Substitutions in a minibinder against prolactin-2

The target is prolactin-2 from Oreochromis mossambicus, with the sequence: VPINDLIYRASQQSDKLHALSSMLTQELGSEAFPIDRVLACHTSSLQTPTDKEQALQVSESDLLSLARSLLQAWSDPLEVLSSSTNVLPYSAQSTLSKTIQKMQEHSKDLKDGLDILSSKMGPAAQTITSLPFIETNEIGQDKITKLLSCFRRDSHKIDSFLKVLRCRAANMQPQVC

The starting binder has the sequence: MTDEEILAEALDNFGLDPDRDAYVREIVRRFRAGKITVDQAILSLLDEEQAEAYLRRRRERRQ

Computed backbone of the complex, before any changes:
Amino acid sequence: VPINDLIYRASQQSDKLHALSSMLTQELGSEAFPIDRVLACHTSSLQTPTDKEQALQVSESDLLSLARSLLQAWSDPLEVLSSSTNVLPYSAQSTLSKTIQKMQEHSKDLKDGLDILSSKMGPAAQTITSLPFIETNEIGQDKITKLLSCFRRDSHKIDSFLKVLRCRAANMQPQVC
Amino acid sequence: MTDEEILAEALDNFGLDPDRDAYVREIVRRFRAGKITVDQAILSLLDEEQAEAYLRRRRERRQ
């Protein structure tokens, strides 16, 4: 499969993943998420471009490495989320559980696709930064909403990086990305 | 700059699109309804480093 086709597919998958993650805010109700707080997430130690202009200056290999690192960092937390929906409001539990399961499936499929893509791009693209998630005890509603907010933020970053890759593969002008 | 212009610039700078992101759309709605300030809206959408960059730009423009 050509590299450009893999990039296009990955960008479509990251868009779907980000859309799913943003819908969770609506499913829980916007009042469940504190608005005026800067989030500290287990992935915050990973240095990423801070805006679109910076992202457009990063190499394809580094963008892919960042995306793969973020996806790997979310495997364990998504499993914790999927097993913890019973601490959420009863009326939302079924819908949230289904959405989280879809996020797990899309995240795995995207990670698998990016692993294939990285194998075609050489050793620099295959680097993954470890970002361990430490689960200590049963989590409550406050920690679940924080994890969901953090995942929405990181899925947006992943999607943003893959949009840059897609734009470069199509030779599009940066302002269109 | 008006608060609407500040919001529009930030959404563009950070690649945030209310047509593609239901959370961004909700934040924009709350800002336009007067429930949150423009800074509260933007900061709810950013990570720590992005927030620092945003707040630095805001301070520089007030000078």
């Amino acid at each position: 499969v050509p590299i450009n086709d893999l990039i296009y597919r990955a960008s479509q998958q990251s868009d779907k993943l980000h859309a799913l993650s943003s819908m969770l805010t609506q499913e829980l109700g916007s009042e469940a998420f504190p608005i005026d707080r800067v989030l500290a997430c287990h992935t915050s130690s990973l240095q990423t471009p801070t805006d679109k202009e910076q992202a457009l200056q990063v190499s394809e290999s580094d963008l892919l490495s960042l995306a793969r690192s973020l996806l790997q960092a979310w495997s364990d937390p998504l499993e914790v989320l999927s097993s913890s929906t019973n601490v959420l409001p009863y009326s939302a539990q079924s819908t949230l559980s289904k959405t989280i399961q879809k996020m797990q499936e899309h995240s795995k499929d995207l990670k698998d696709g990016l692993d294939i893509l990285s194998s075609k791009m050489g050793p620099a693209a295959q680097t993954i930064t470890s970002l361990p998630f430490i689960e200590t005890n049963e989590i409550g509603q406050d920690k679940i909403t924080k994890l969901l907010s953090c995942f929405r933020r990181d899925s947006h970053k992943i999607d943003s990086f893959l949009k840059v890759l897609r734009c470069r593969a199509a030779n599009m002008q940066p302002q269109v990305c | 700059m008006t608060d609407e212009e500040i919001l529009a610039e930030a959404l563009d700078n950070f690649g945030l699109d209310p047509d593609r992101d239901a959370y961004v759309r909700e934040i924009v709605r709350r800002f336009r309804a007067g429930k949150i300030t423009v800074d509260q809206a933007i900061l709810s959408l950013l990570d720590e480093e992005q927030a620092e960059a945003y707040l630095r730009r805001r301070r520089e423009r007030r000078q």

Every structure and outcome described here is a model's prediction, not an experimental finding.

The first mutant combines p.Arg20Thr, p.Tyr23Glu and p.Ile27Val. Binder Arg20, in a loop, forms a salt bridge with target Asp15. In helix 2, Tyr23 rests against target Thr25 and Arg152, while Ile27 has no lasting contact. Applied to this binder, the set is predicted to be highly detrimental to binding, and the starting design remains the incumbent. The mutant cannot be placed reliably on the target. Exchanging an aromatic ring for a carboxylate may remove important packing, although the substitutions cannot be judged separately.

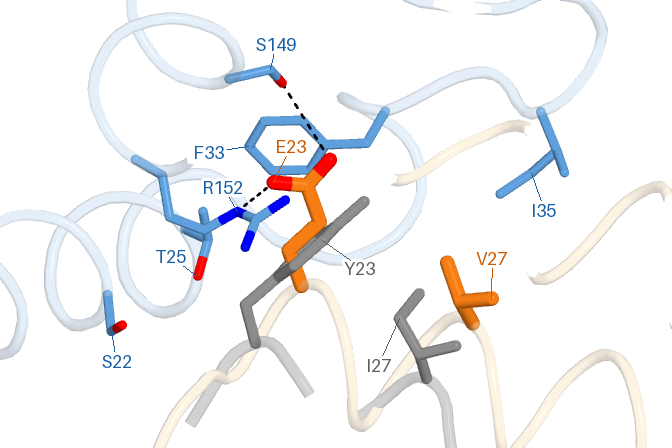
The p.Tyr23Glu and p.Ile27Val sites near target Thr25, Ile35 and Arg152, with old side chains gray, new ones orange and target residues blue. Only one of the repeated predictions is pictured each time, with dashes for its possible hydrogen bonds; a bond that most other predictions lack is treated as absent in the text.

The next mutant carries p.Leu16Tyr, p.Ile36Leu and p.Asp47Gln, all in loops. Binder Leu16 touches target His156, Ile36 touches target Ile35, and Asp47 lies against target Arg153 while pairing with target Lys157. Adding these substitutions should make binding weaker, and they are set aside. In a shifted pose, Tyr16 still meets target His156, Leu36 moves to target Ala32, and Gln47 hydrogen-bonds to target Asp154 and Lys157. The lost charge pair is a plausible cause, though not an isolated one.

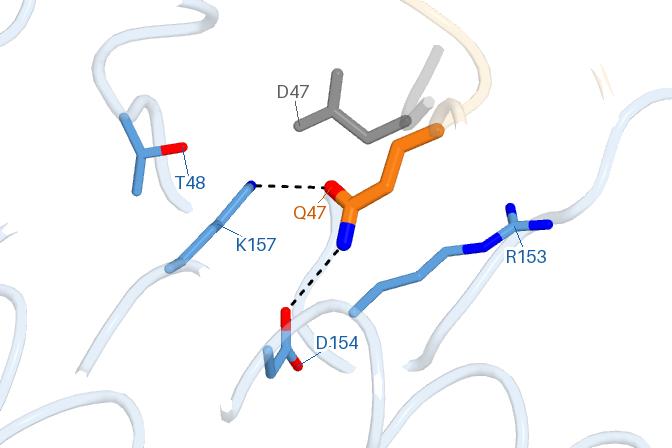
The p.Asp47Gln site with target Arg153, Asp154 and Lys157.

In helix 3, p.Gln40Lys replaces a residue that only grazes target Ile35 and Asp36. It can be thought of as neutral for predicted binding, and the incumbent stands. Lys40 settles against target Phe33 and helix 2 gains some packing, but binder Glu48 leaves target Val38. These changes may offset each other.

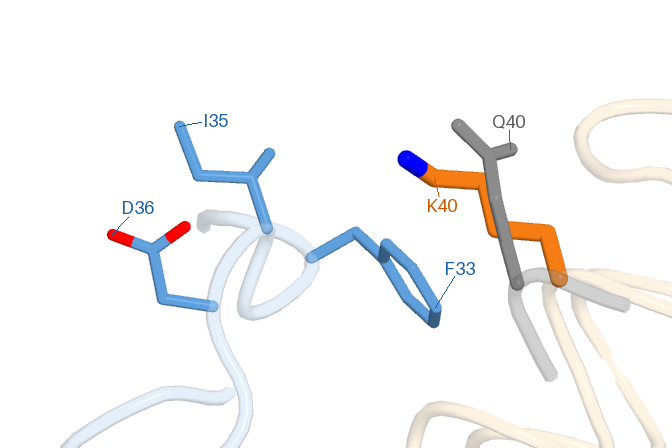
The p.Gln40Lys site with target Phe33, Ile35 and Asp36.

Another mutant joins p.Gln40Lys to p.Phe14Trp and p.Arg20Asn. Binder Phe14, in helix 1, lies against target Thr50 and Asp51, Arg20 pairs with target Asp15, and Gln40 is peripheral. Applied together, the substitutions are predicted to be neutral for binding, and none is kept. Trp14 preserves the packing and hydrogen-bonds to the backbone of target Thr50, Asn20 makes a backbone hydrogen bond to target Ser22, and Lys40 hardly engages. The salt bridges to target Asp15 and Lys52 disappear, perhaps cancelling the gains.

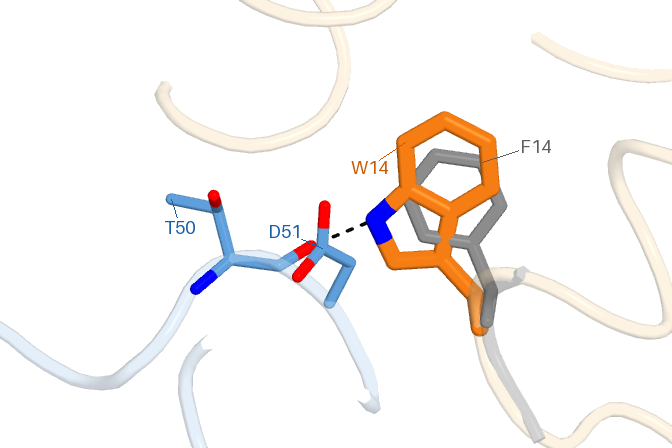
The p.Phe14Trp site with target Thr50 and Asp51.

The substitution p.Arg25Leu alters a helix 2 residue with no persistent target contact. Adding it should make binding little different, and it is not retained. Leu25 likewise stays out of the interface, which probably explains the indifference. Nearby binder residues gain packing against target Thr25 and Ile35, while helix 4 loses contacts with target Val38 and Asp51.

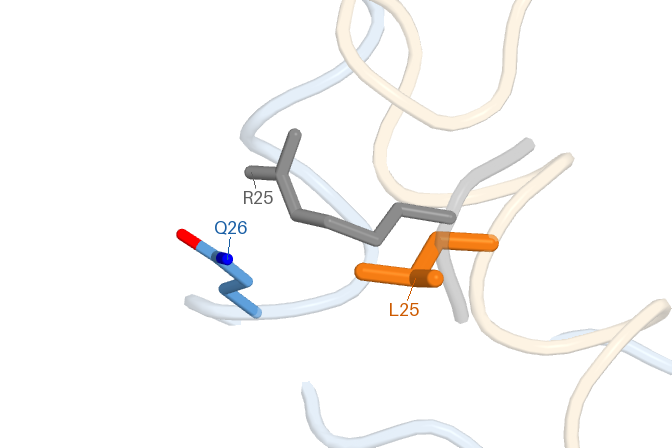
The p.Arg25Leu site with target Gln26.

With p.Tyr23Phe, the binder ring that lies against target Thr25 and Arg152 loses its hydroxyl. This can be regarded as an upgrade to predicted binding, and the mutant becomes the incumbent. Phe23 remains against target Arg152, and no new contact accounts for the gain. One inference is that the site suits a plain hydrophobic ring, since a hydroxyl is costly to withdraw from water without a hydrogen-bonding partner.

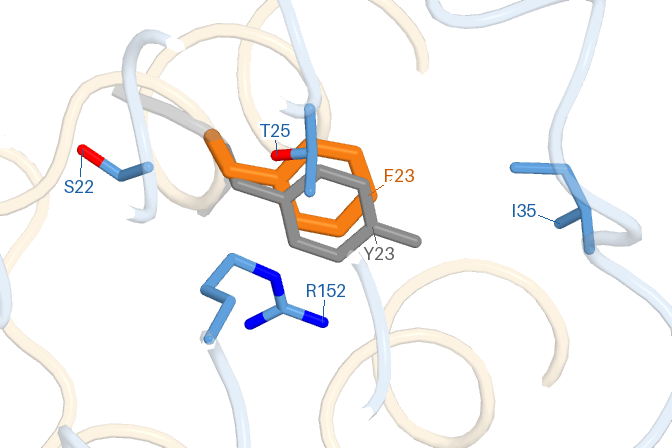
The p.Tyr23Phe site with target Ser22, Thr25, Ile35 and Arg152.

On this background, p.Phe14Leu, p.Asp21Ser and p.Phe23Trp are made together. Binder Phe14 contacts target Thr50 and Asp51, the loop residue Asp21 hydrogen-bonds to target His18, and Phe23 rests on target Arg152. Applied to the incumbent, the combination is predicted to be severely detrimental to binding, and it is discarded. No dependable bound arrangement emerges. Losing the ring at 14, losing the charge at 21 and enlarging the ring at 23 could each contribute.

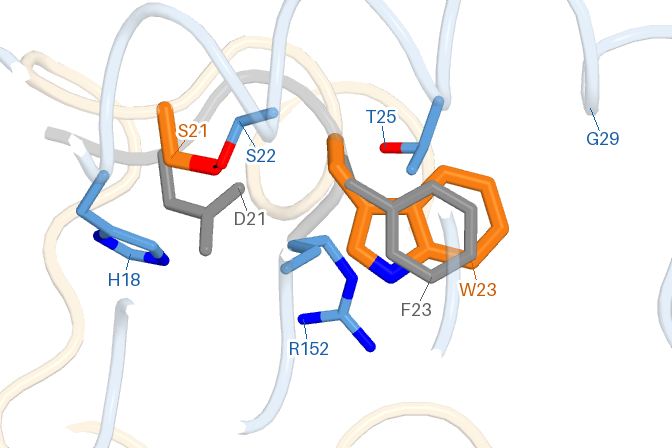
The p.Phe23Trp and p.Asp21Ser sites with target His18, Ser22, Thr25 and Arg152.

The following mutant isolates p.Asp21Ser, replacing the carboxylate that touches and hydrogen-bonds to target His18. Adding it should make binding weaker, so Asp21 stays. The binder adopts a different pose, in which Ser21 hydrogen-bonds to target Glu31. Aspartate therefore seems to hold this loop in register, a role that the shorter, uncharged serine does not fill. The decline is smaller than in the preceding mutant, suggesting that the changes at 14 or 23 add harm there.

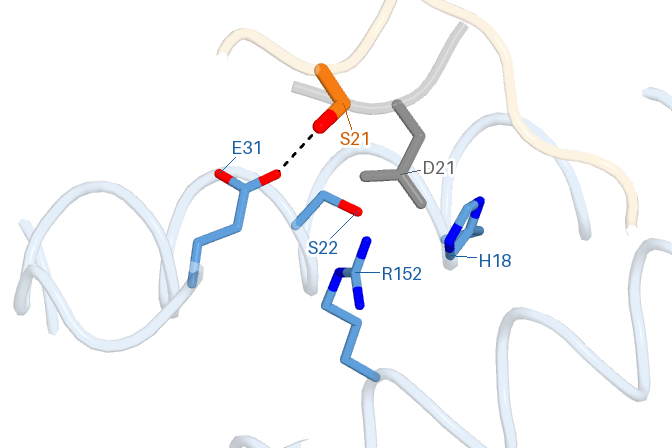
The p.Asp21Ser site with target His18, Ser22, Glu31 and Arg152.

At the binder's C-terminus, p.Gln63Arg changes a residue with no regular target partner. It is best seen as neutral for predicted binding and is not carried forward. Arg63 finds no partner either, and presumably lies too far away for its charge to matter.

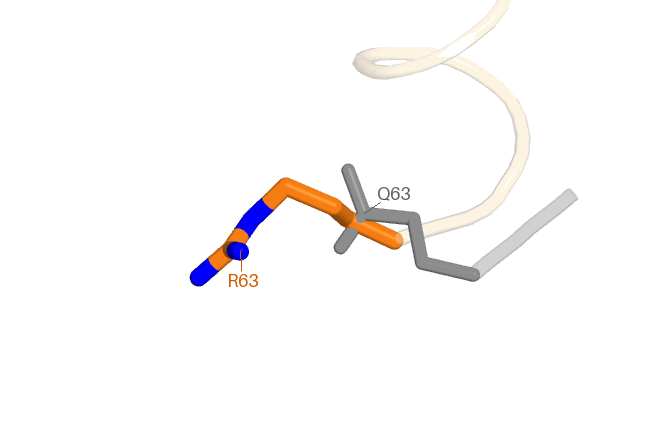
The p.Gln63Arg site, with no target residue near enough to be drawn.

In helix 4, p.Glu49Thr replaces a glutamate that hydrogen-bonds to target Gln47. Applied to this binder, it is predicted to be beneficial for binding, and it joins Phe23 in the incumbent. Thr49 instead sits against target Thr50. A compact side chain may fit beside this target loop at less cost than a flexible, charged one that must be immobilized to make its bond.

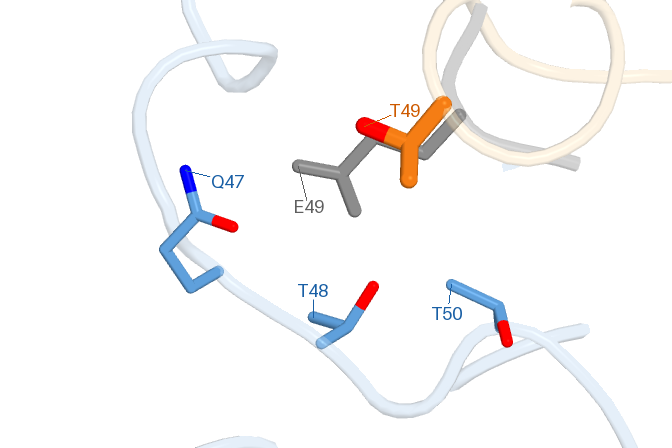
The p.Glu49Thr site with target Gln47, Thr48 and Thr50.

The substitution p.Asp47Leu falls on the binder loop residue that forms a salt bridge with target Lys157. Adding it should make binding much weaker, and the incumbent is unchanged. The mutant has no trustworthy docked position. Leucine resembles aspartate in shape but cannot pair with lysine. Together with the earlier decline of the mutant containing Gln47, this suggests that the position needs a negative charge.

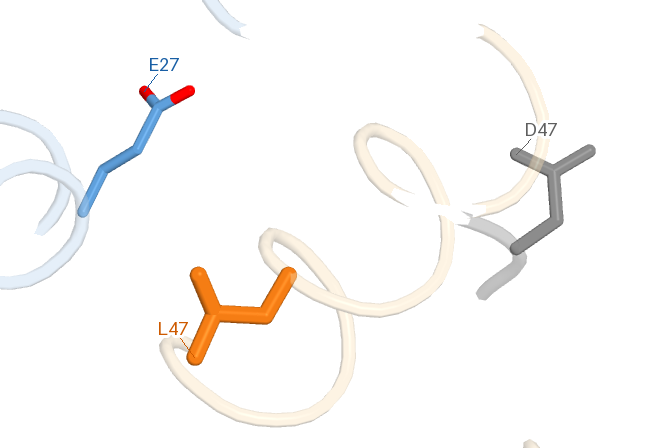
The p.Asp47Leu site with target Glu27, the old binder laid onto the new pose.

Next, p.Glu48Gln converts a helix 4 carboxylate to an amide. In the incumbent, Glu48 lies against target Val38 and hydrogen-bonds to target Ser44. The change amounts to a downgrade in predicted binding and is dropped. Gln48 only brushes target Val38 and lacks the serine bond. Farther away, the binder loses salt bridges to target Lys52 and Asp159 and packing against target His156. Because the two side chains are similar in size, the carboxylate itself probably helps to seat the binder.

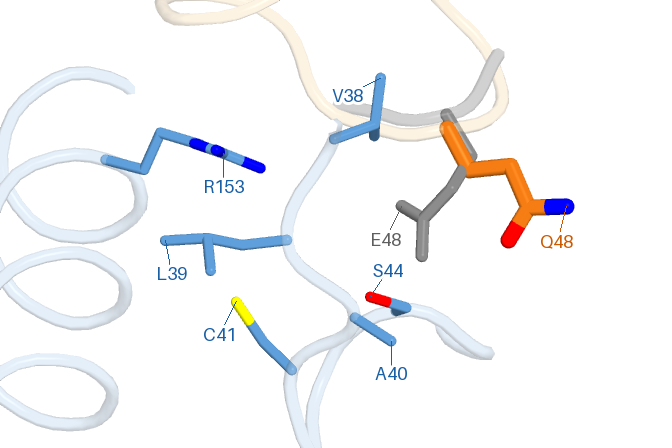
The p.Glu48Gln site with target Val38, Ala40, Ser44 and Arg153.

At the same position, p.Glu48Tyr puts an aromatic ring in place of the glutamate that meets target Val38 and Ser44. Applied to the incumbent, it is predicted to be strongly detrimental to binding, and Glu48 is retained. The modelled complex is too uncertain for contacts to be assigned. Tyrosine lacks the charge, as glutamine does, and its bulk may explain the greater penalty.

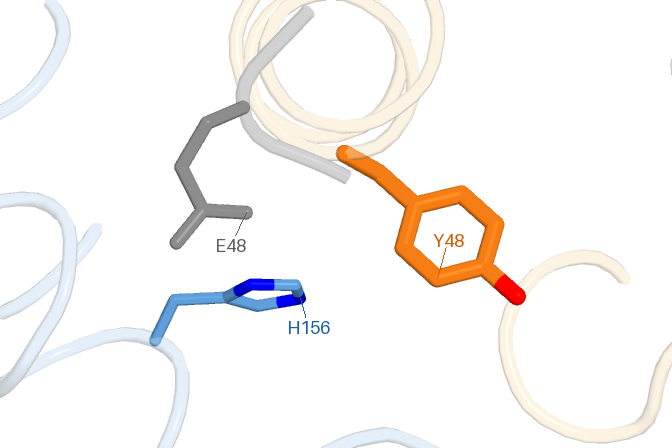
The p.Glu48Tyr site with target His156, the old binder laid onto the new pose.

A further mutant combines p.Asn13Arg in helix 1 with p.Glu26Phe and p.Ile27Gln in helix 2. Binder Asn13 shares a backbone hydrogen bond with target Lys52, Glu26 touches and hydrogen-bonds to target Ser30, and Ile27 now contacts target Ile35. Adding these substitutions should make binding tighter, and all three enter the incumbent. Arg13 keeps the backbone bond and forms a salt bridge with target Asp51, Phe26 lies across target Gln26 and Ser30, and Gln27 has no stable contact. Binder Phe23 also gains contacts with target Ser22 and Gln26. The new charge pair and broader aromatic surface are both plausible contributors, but no single substitution can be credited.

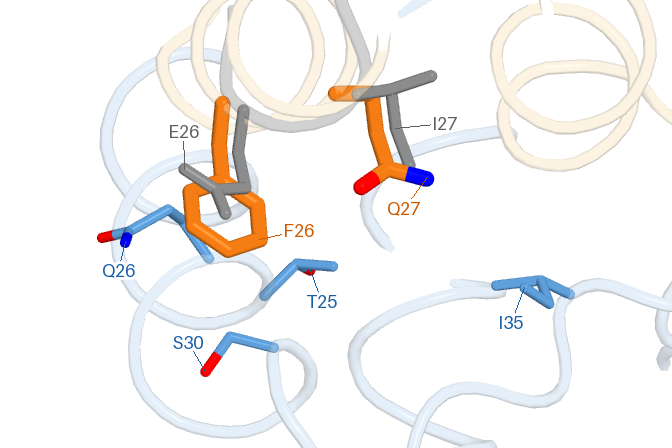
The p.Glu26Phe and p.Ile27Gln sites with target Thr25, Gln26, Ser30 and Ile35.

The substitution p.Ile36Val shortens a binder loop residue that makes no consistent target contact in this incumbent. It can be thought of as neutral for predicted binding and is not adopted. Val36 is equally disengaged, so the missing carbon probably matters little. Elsewhere, binder Arg30 reaches target Glu31 and binder Glu48 pairs with target Arg153, without evident net benefit.

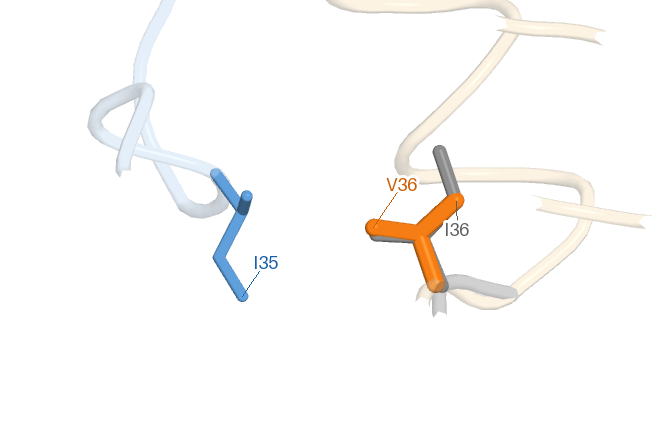
The p.Ile36Val site with target Ile35.

With p.Phe14Tyr, a hydroxyl is added to the binder ring that covers target Thr50 and Asp51. Applied to this binder, it is predicted to be neutral for binding, and Phe14 stays. Tyr14 keeps the same partners, as tryptophan does in the earlier combination. The aromatic face appears to supply the useful contact, with room to spare at its edge.

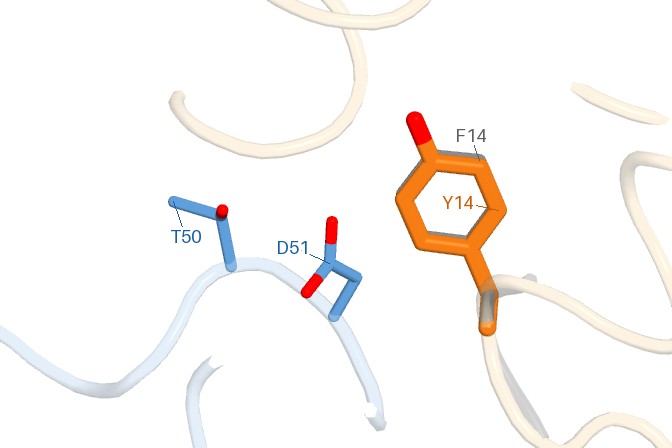
The p.Phe14Tyr site with target Thr50 and Asp51.

Taken alone, p.Arg20Asn removes a binder arginine that pairs with target Asp15 but also lies near the positive charge of target Lys163. Adding it should leave binding about the same, and the incumbent is kept. Asn20 only skims target His18, while binder Asp21 and Ala22 gain packing against target Ser22 and Gln26, respectively. Relief of the repulsion may compensate for the lost salt bridge.

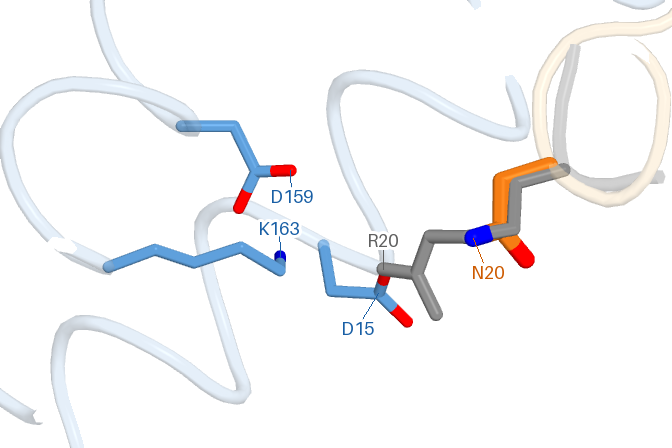
The p.Arg20Asn site with target Asp15, Asp159 and Lys163.

The best design overall carries p.Asn13Arg, p.Tyr23Phe, p.Glu26Phe, p.Ile27Gln and p.Glu49Thr. It is predicted to bind far better than the starting binder, and its interface is modelled with confidence. Its sequence is: MTDEEILAEALDRFGLDPDRDAFVRFQVRRFRAGKITVDQAILSLLDETQAEAYLRRRRERRQ

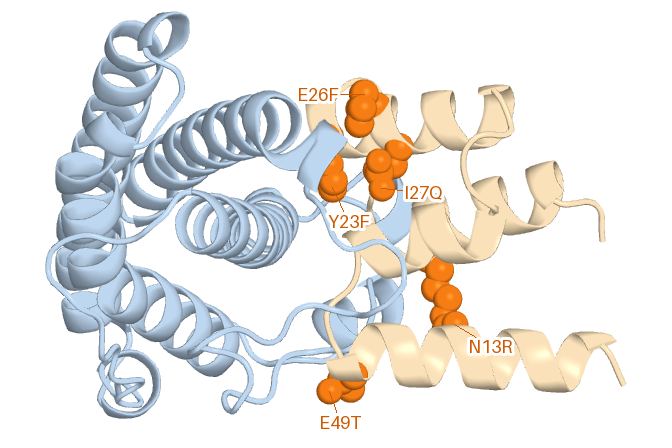
The final complex, with the target pale blue, the binder pale orange and the side chains that differ from the start as orange spheres.

Against this target, the predictions favor a binder with acidic anchors at positions 21, 47 and 48. In the final complex, Asp21 engages target His18, Ser22 and Arg152, Asp47 pairs with target Lys157, and Glu48 hydrogen-bonds to target Ser44. They also favor phenylalanine over tyrosine at binder position 23, where the ring lies among target Thr25, Gln26, Phe33 and Arg152. Binder Arg13 and Phe26 extend the interface, although their support comes only jointly with Gln27. Threonine is preferred to glutamate at 49, even though its contact with target Thr50 does not persist in the final model. Position 14 accepts different aromatic rings, while the single substitutions at 20, 25, 36, 40 and 63 make little predicted difference. The changes to avoid, by these predictions, are uncharged replacements of the acidic anchors, especially leucine at 47 and tyrosine at 48. Glutamate and tryptophan at 23 also warrant caution, though they appear only in combined mutants.